The target was a ferritin-like domain-containing protein from Chloroflexota.

Target sequence: MTMQNSNDLFIHDLSDMYDAEQRILQMLPAMAQECNNNDLKDAFKQHEQETRQQVLNLEQCFQKLGSQPDRSACYVIAGLKQEHDAFLKENPTQDLITMFDAGGAAKTEAYEIASYRGLVEKANMMGQTQCAQLLKQNLDQEMAMAQRVEKISRKIDQQMIAPQP

Starting nanobody, numbered sequentially: QVQLQESGGGLVQAGGSLRLSCAASGSTDGIFYMGWYRQAPGKEREQVAGIMRLGGTYYADSVKGRFTISRDNDTVYLQMNSLKPEDTAVYYCAAWSIGGDPKPGGEEYWGQGTQVTVSS

Co-folded model of the target and the binder:
């Protein structure tokens, strides 16, 4: 596909998020299994279900646009996975894996929020109201999950970085 | 690694129907798109239809209303109705998969092709 206009860029950015969400979906079960904090496990399990819906919403956007995803790879999410895998090779304790995964989830949510905000705004400017509504559902879920992960991460860090008596 | 095997091509008269099949095998868990492409002699390969991981579909304008893509597990079907001589081509199955390392174009896999010939 030749990149010639703003619609081509929109499809590219949509395709980037489609790749990103599928990578996240593959990561979430392992993250839920490996961490030792029940609130974080539950958050990852909830996020897995939400991410499946988000992939469906993206597919509906492509279908409504009369398009398909291009083969763009999301280097940001792939890089976060590479960092996670490299960290596990250091044989960390489960407590440290739990802290690391909470931090990684926060970074993932920040990227997704920034990306979906741009997509929602552009879809509205393009008059693609149905796509904008689907993308807004995804954005709202990511914003809620980001707040949830932030609270859990703070509690985990407080428990691990206990003040001296 | 994914391997794709097409079947169902052949000779049919104009107005007739064919059903193509593409079976995927190997490491199929990462596949997020399967589709059909075609190439007539002396022409560039063009996309015909595709199906996404959760069932979203795409059709080229030239085949809308005549072709239907569907999936059952790791096998994708292309039902081709109201065939025209212009549909004559080698039809290729393609699949796109999430790889471990990112790269431009992702991981893509192709079948060897099946000939469809529509006589007038």
């Amino acid at each position: 596909m030749t990149m010639q206009n703003s619609n081509d860029l929109f499809i590219h950015d949509l395709s980037d998020m489609y790749d990103a969400e599928q990578r996240i979906l593959q990561m979430l079960p392992a993250m839920a299994q490996e961490c030792n904090n029940n609130d974080l496990k539950d958050a990852f399990k909830q996020h897995e279900q939400e991410t499946r819906q988000q992939v469906l919403n993206l597919e509906q956007c492509f279908q409504k646009l009369g398009s398909q995803p291009d083969r763009s790879a999301c280097y940001v999410i792939a890089g976060l996975k590479q960092e996670h895998d490299a960290f596990l090779k250091e044989n960390p304790t489960q407590d440290l894996i739990t802290m690391f995964d909470a931090g990684g989830a926060a970074k993932t949510e920040a990227y997704e929020i920034a990306s979906y905000r741009g997509l929602v705004e552009k879809a509205n400017m393009m008059g693609q109201t149905q796509c904008a509504q689907l993308l807004k559902q995804n954005l709202d879920q990511e914003m809620a999950m980001a707040q949830r992960v932030e609270k859990i991460s703070r509690k985990i860090d407080q428990q691990m970085i206990a003040p001296q008596p | 690694q994914v391997q794709l095997q097409e079947s169902g091509g052949g000779l049919v008269q104009a107005g007739g129907s064919l059903r193509l099949s593409c079976a995927a095998s190997g490491s199929t868990d990462g596949i997020f798109y399967m589709g059909w492409y075609r190439q007539a002699p002396g022409k560039e390969r063009e996309q015909v239809a595709g199906i996404m991981r959760l069932g979203g579909t795409y059709y080229a304008d030239s085949v809308k209303g005549r072709f239907t893509i569907s999936r059952d597990n790791d096998t994708v079907y292309l039902q081709m109705n109201s065939l025209k001589p212009e549909d004559t081509a080698v039809y290729y199955c393609a699949a796109w998969s999430i790889g471990g390392d990112p790269k431009p174009g992702g991981e893509e896999y192709w079948g060897q092709g099946t000939q469809v010939t529509v006589s007038s």

The structures were computed, as was every verdict on whether binding grew, shrank or held steady; nothing was measured.

The first mutant carried Y33F, in CDR1 of the binder, where the tyrosine lay against the target's Q68 and hydrogen-bonded to it. Predicted affinity was essentially unchanged, so the starting design remained the parent sequence. Phenylalanine kept the packing without the hydrogen bond, which suggested that the hydroxyl contributed little.

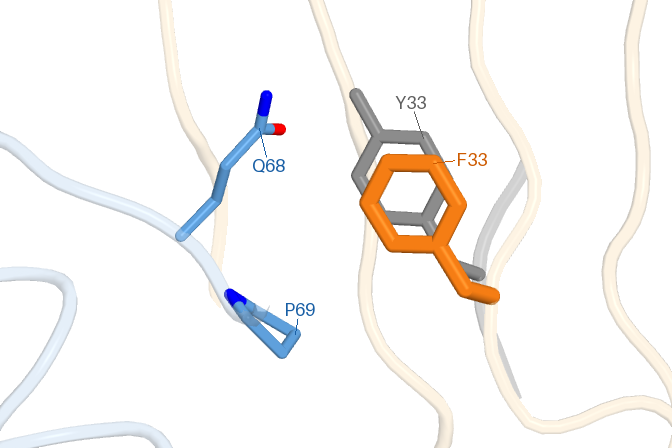
Y33F beside target Q68 and P69, with the old side chain in gray, the new one in orange and target residues in blue. Dashes in these pictures mark polar contacts in a single prediction; some don't hold up in repeat predictions, and the text doesn't count them.

In CDR2, T57I replaced a threonine that only grazed target Q63. The mutant came out level in the prediction and was set aside. I57 made a backbone hydrogen bond to Q63, while binder F32 traded target Q22 for P69, apparently to no net benefit.

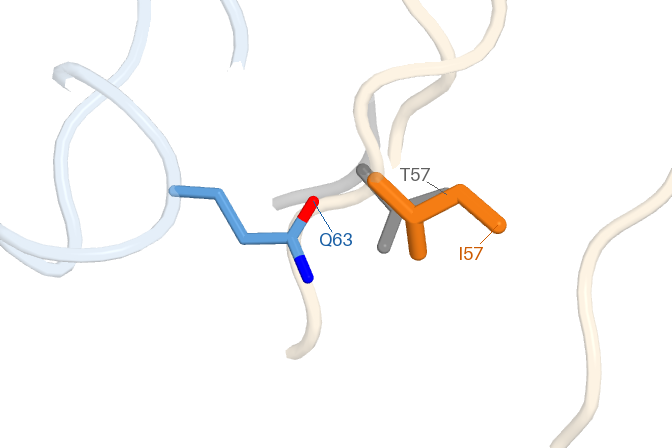
T57I next to target Q63.

In the same loop, L54F replaced a leucine that rested on V55, L56 and E59 of a target helix, its backbone hydrogen-bonded to E59. The substitution was predicted to improve binding and entered the parent sequence. The ring kept V55 and reached target L25 and R52, and the backbone bond survived. A larger hydrophobic group probably filled the space between these helical residues better.

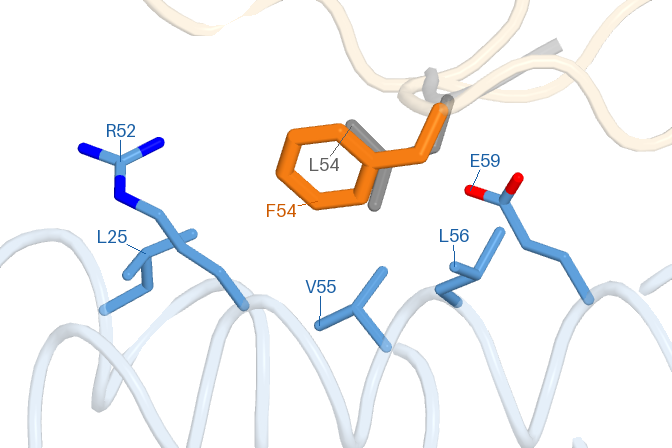
L54F among target L25, R52, V55, L56 and E59.

F54A then cut that ring, which touched target L25, R52 and V55, down to a methyl group. Predicted affinity was lower, and F54 stayed. Alanine preserved the backbone bond to target E59 but packed only against L56, so the loss likely came from burying less surface.

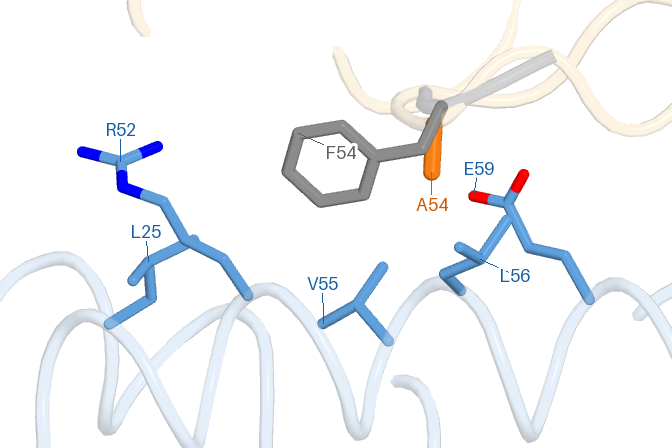
F54A with target L25, R52, V55, L56 and E59.

F54Q offered the same patch a polar, flexible side chain in place of the ring. This mutant was far inferior by the score and was dropped. It yielded no reliable model of the complex, so its contacts could not be read, but an amide would plausibly be a poor partner for the target's leucine and valine.

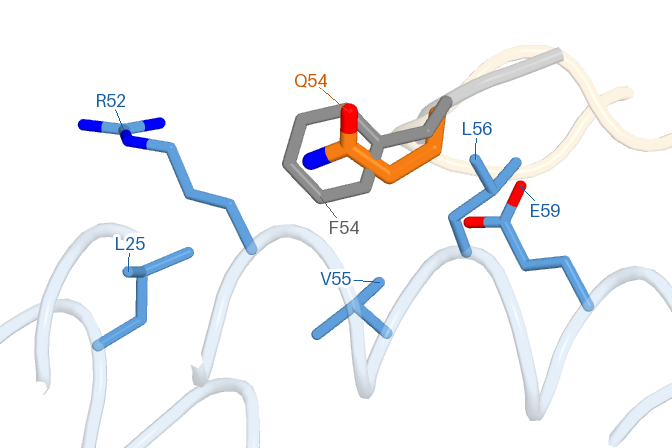
F54Q and the target patch of L25, R52, V55, L56 and E59.

F54P altered both the side chain on that patch and the backbone that bonded to target E59. The predicted effect was strongly negative, and the parent sequence kept phenylalanine. Again the binder could not be placed with confidence. Proline lacks a backbone NH and restricts loop shape, so it may have cost the E59 bond along with the ring's packing.

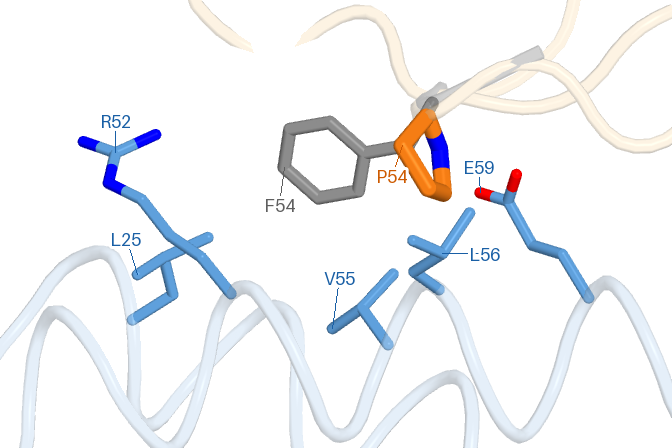
F54P laid onto the parent's pose, near target L25, R52, V55, L56 and E59.

The next mutant combined F32Y in CDR1 with W96D in CDR3. F32 had touched target Y18 and Q22, with a backbone hydrogen bond to Y18, and W96 had lain against target P69 and R71. The pair came out far behind in the prediction and was discarded. No trustworthy pose emerged. Although aspartate might in principle pair with R71, losing the broad indole surface could have mattered more; this mutant alone could not separate the substitutions.

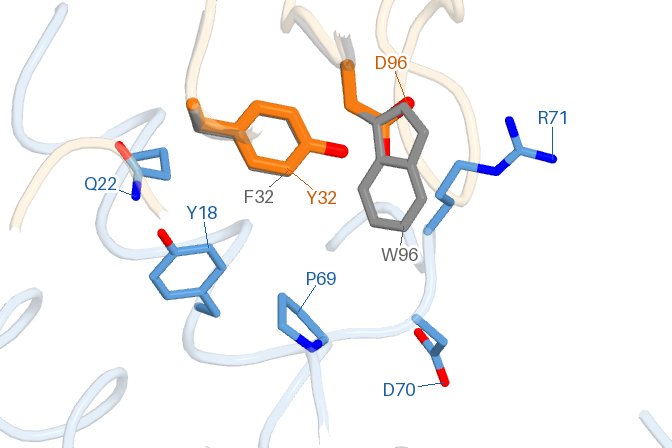
F32Y and W96D laid onto the parent's pose, with target Y18, Q22, P69, D70 and R71.

Farther along CDR3, P104V changed a proline that just brushed target Y75. The predicted effect was neutral, and the proline was retained. Valine found no lasting contact, though binder W96 picked up target D70. This side chain seemed to matter little to the interface.

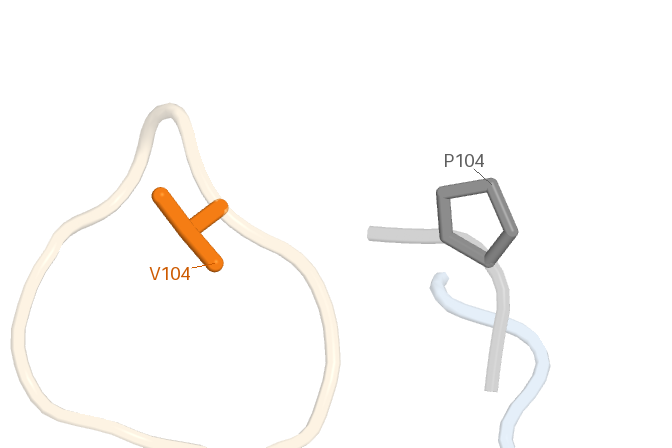
P104V, with the old binder laid onto the new pose and no target residue near enough to draw.

G56A and W96Y were tried together. G56 had hydrogen-bonded to target E59 through its backbone, while W96 covered target P69 and R71. This mutant was superior by the score and became the parent sequence. A56 kept the backbone bond and added packing against E59 and Q63, and Y96 stayed on R71 but left P69. Elsewhere, binder M52 took over the packing on target Q68 from Y33, F54 exchanged target L25 for E59, and R53 lost its backbone bond to target Y18. The new methyl may have filled a small gap by the helix, but neither substitution could be credited alone.

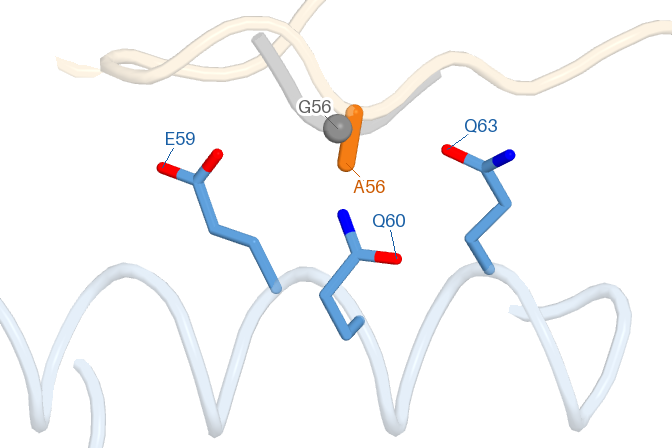
G56A beside target E59, Q60 and Q63.

Then came R53K with Y58H, both in CDR2. R53 had hydrogen-bonded to target Q22 and, by its backbone, to E59, while Y58 leaned on target Q68. Together they were predicted to impair binding, and neither was kept. K53 made backbone bonds to target Y18 and E59 but none to Q22. H58 moved to target G66 and S67, bonding to the G66 backbone, and the binder's contacts around Q68 rearranged. Losing the Q22 bond or the tyrosine's packing could each have contributed.

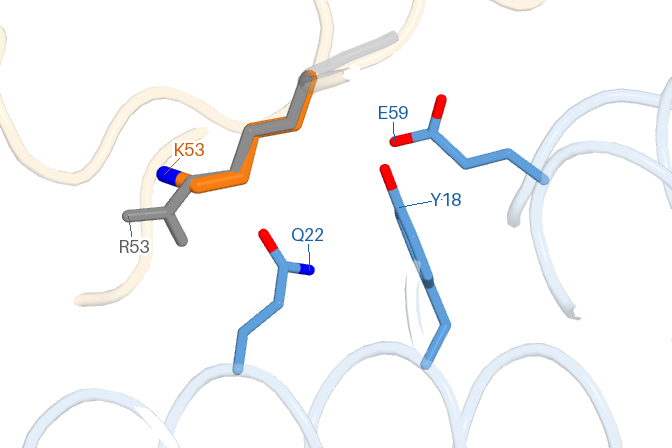
R53K with target Y18, Q22 and E59.

Another pair, R53Y and Y96S, replaced the arginine bonded to target Q22 and E59 and the ring resting on target R71. Predicted affinity was lower, leaving the parent sequence as it was. The binder shifted: Y53 lay against target Q26, S96 had no stable partner, F32 let go of target Y18, and framework Q47 lost its bond to target Q68. New CDR1 contacts with target R23, Q26 and R71 apparently did not make up for those anchors.

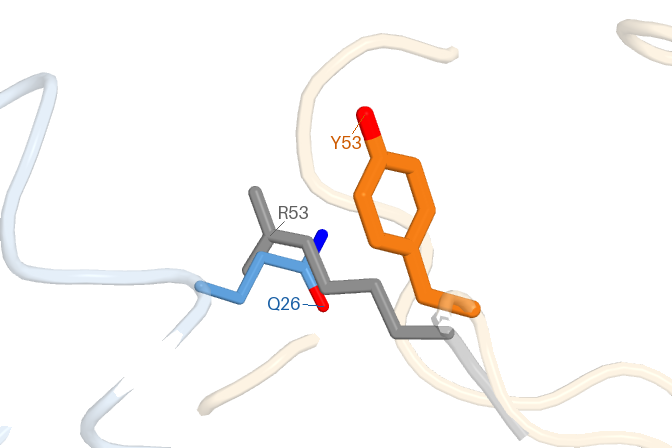
R53Y near target Q26, with the old binder laid onto the new pose.

Back in CDR1, Y33M replaced a tyrosine that by now scarcely reached target Q68. The mutant came out ahead in the prediction and was adopted as the parent sequence. Methionine packed against both Q68 and R71, and binder F54 regained target R52. Since phenylalanine had made no difference earlier, a flexible chain probably fitted this space better than a rigid ring.

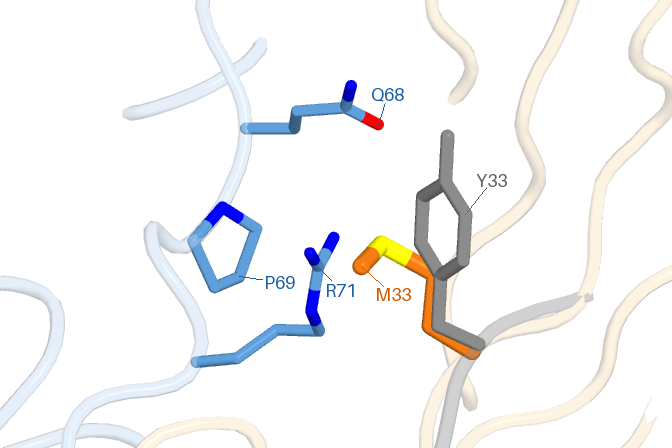
Y33M among target Q68, P69 and R71.

I98Y and K103W put aromatic residues into CDR3. I98 had sat against target Q22 and R23, whereas K103 only skimmed target R71, A73 and Y75. The predicted effect was negative, and both were left behind. Y98 touched target D19 and Q22 and hydrogen-bonded to Q22, but gave up R23, and W103 made no consistent contact. Binder M33 also lost R71, and F54 lost target R52 and L56, so the added bulk may have unsettled packing elsewhere.

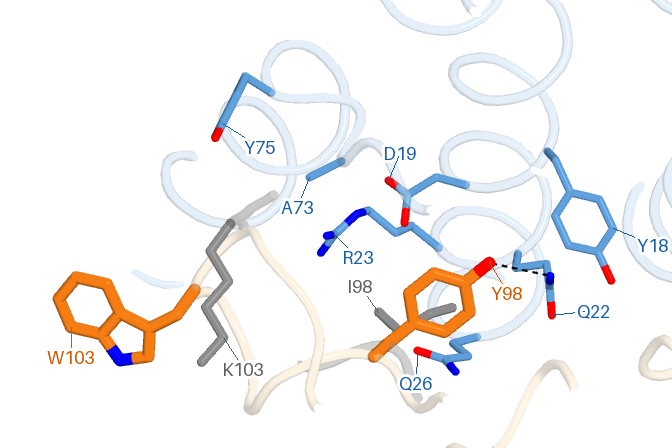
I98Y and K103W with target residues including D19, Q22, R23, A73 and Y75.

G106A added a methyl to a CDR3 glycine in marginal contact with target R71. Predicted affinity held steady, and the substitution was not carried forward. Alanine was just as peripheral. Binder P104 engaged target R23 and Y75 as P102 left Y75 and A78, binder D101 approached the like-charged target D85, and F54 lost target R52. These gains and losses may have cancelled.

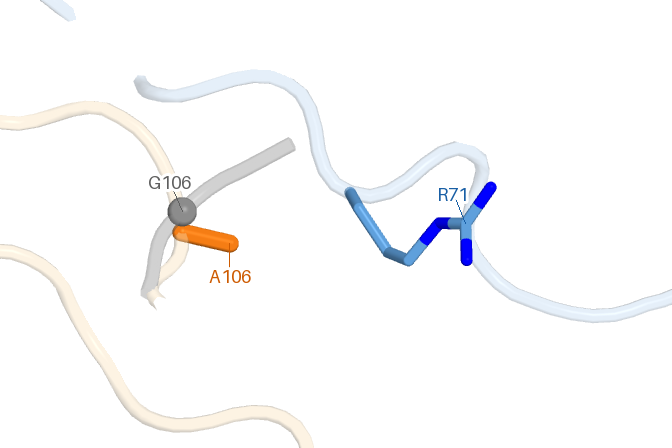
G106A beside target R71.

F32Y was then tried alone, at a phenylalanine that touched target Y18, Q22 and R71 and bonded to Y18 through its backbone. The score put it on a par with the parent sequence, which kept F32. Tyrosine preserved everything except the R71 contact. That tolerance pointed to W96D as the likelier cause of the earlier large drop, although the parent sequence had since changed.

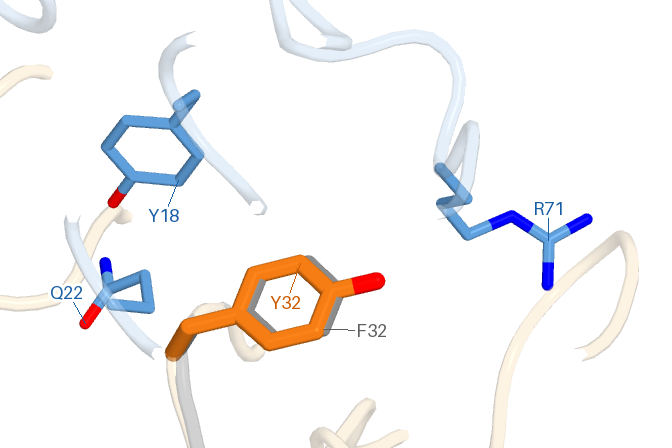
F32Y with target Y18, Q22 and R71.

R53H replaced the arginine that packed against and hydrogen-bonded to target Q22, with backbone bonds to target Y18 and E59. The mutant was inferior by the score, and arginine stayed. Histidine reproduced all of these interactions, while binder F54 gained target L25 and F32 lost target R71. The contacts did not readily explain the result.

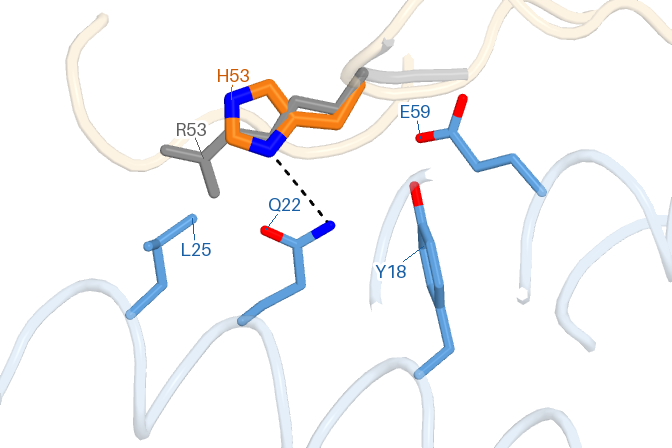
R53H among target Y18, Q22, L25 and E59.

The best design overall carried Y33M, L54F, G56A and W96Y. Its predicted affinity was far higher than that of the starting nanobody, and its interface was modelled with confidence.

Final sequence: QVQLQESGGGLVQAGGSLRLSCAASGSTDGIFMMGWYRQAPGKEREQVAGIMRFGATYYADSVKGRFTISRDNDTVYLQMNSLKPEDTAVYYCAAYSIGGDPKPGGEEYWGQGTQVTVSS

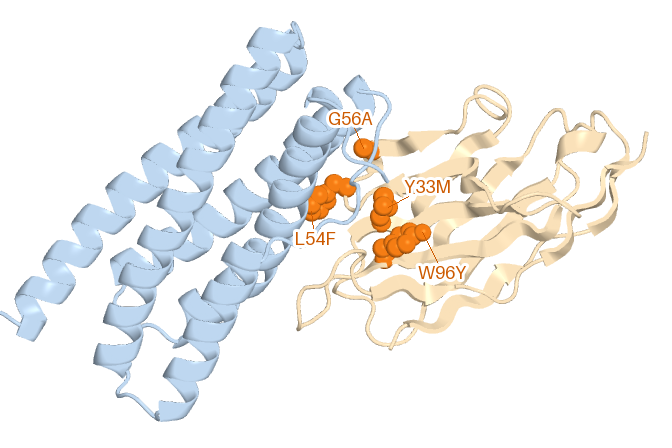
The whole final complex, with the target in pale blue, the binder in pale orange and the side chains that differ from the start as orange spheres.

So what did this target want? The predictions favored a CDR2 whose backbone, from positions 53 to 56, hydrogen-bonded to target E59. They preferred arginine at 53, facing target Q22, and a large hydrophobic ring at 54, by target V55. Around target Q68 and R71, they favored flexible methionine at binder position 33 and, apparently, an aromatic residue at 96; tyrosine there and alanine at 56 were supported only as a pair. Either phenylalanine or tyrosine served at 32, against target Y18, and the substitutions tried at binder positions 57, 104 and 106 made little difference.

The predictions argued against alanine at binder position 54, still more against glutamine or proline there, and against histidine at 53. Less certainly, because the evidence came from paired substitutions, they also disfavored lysine or tyrosine at 53, histidine at 58, small polar residues at 96, and bulky aromatics at 98 and 103.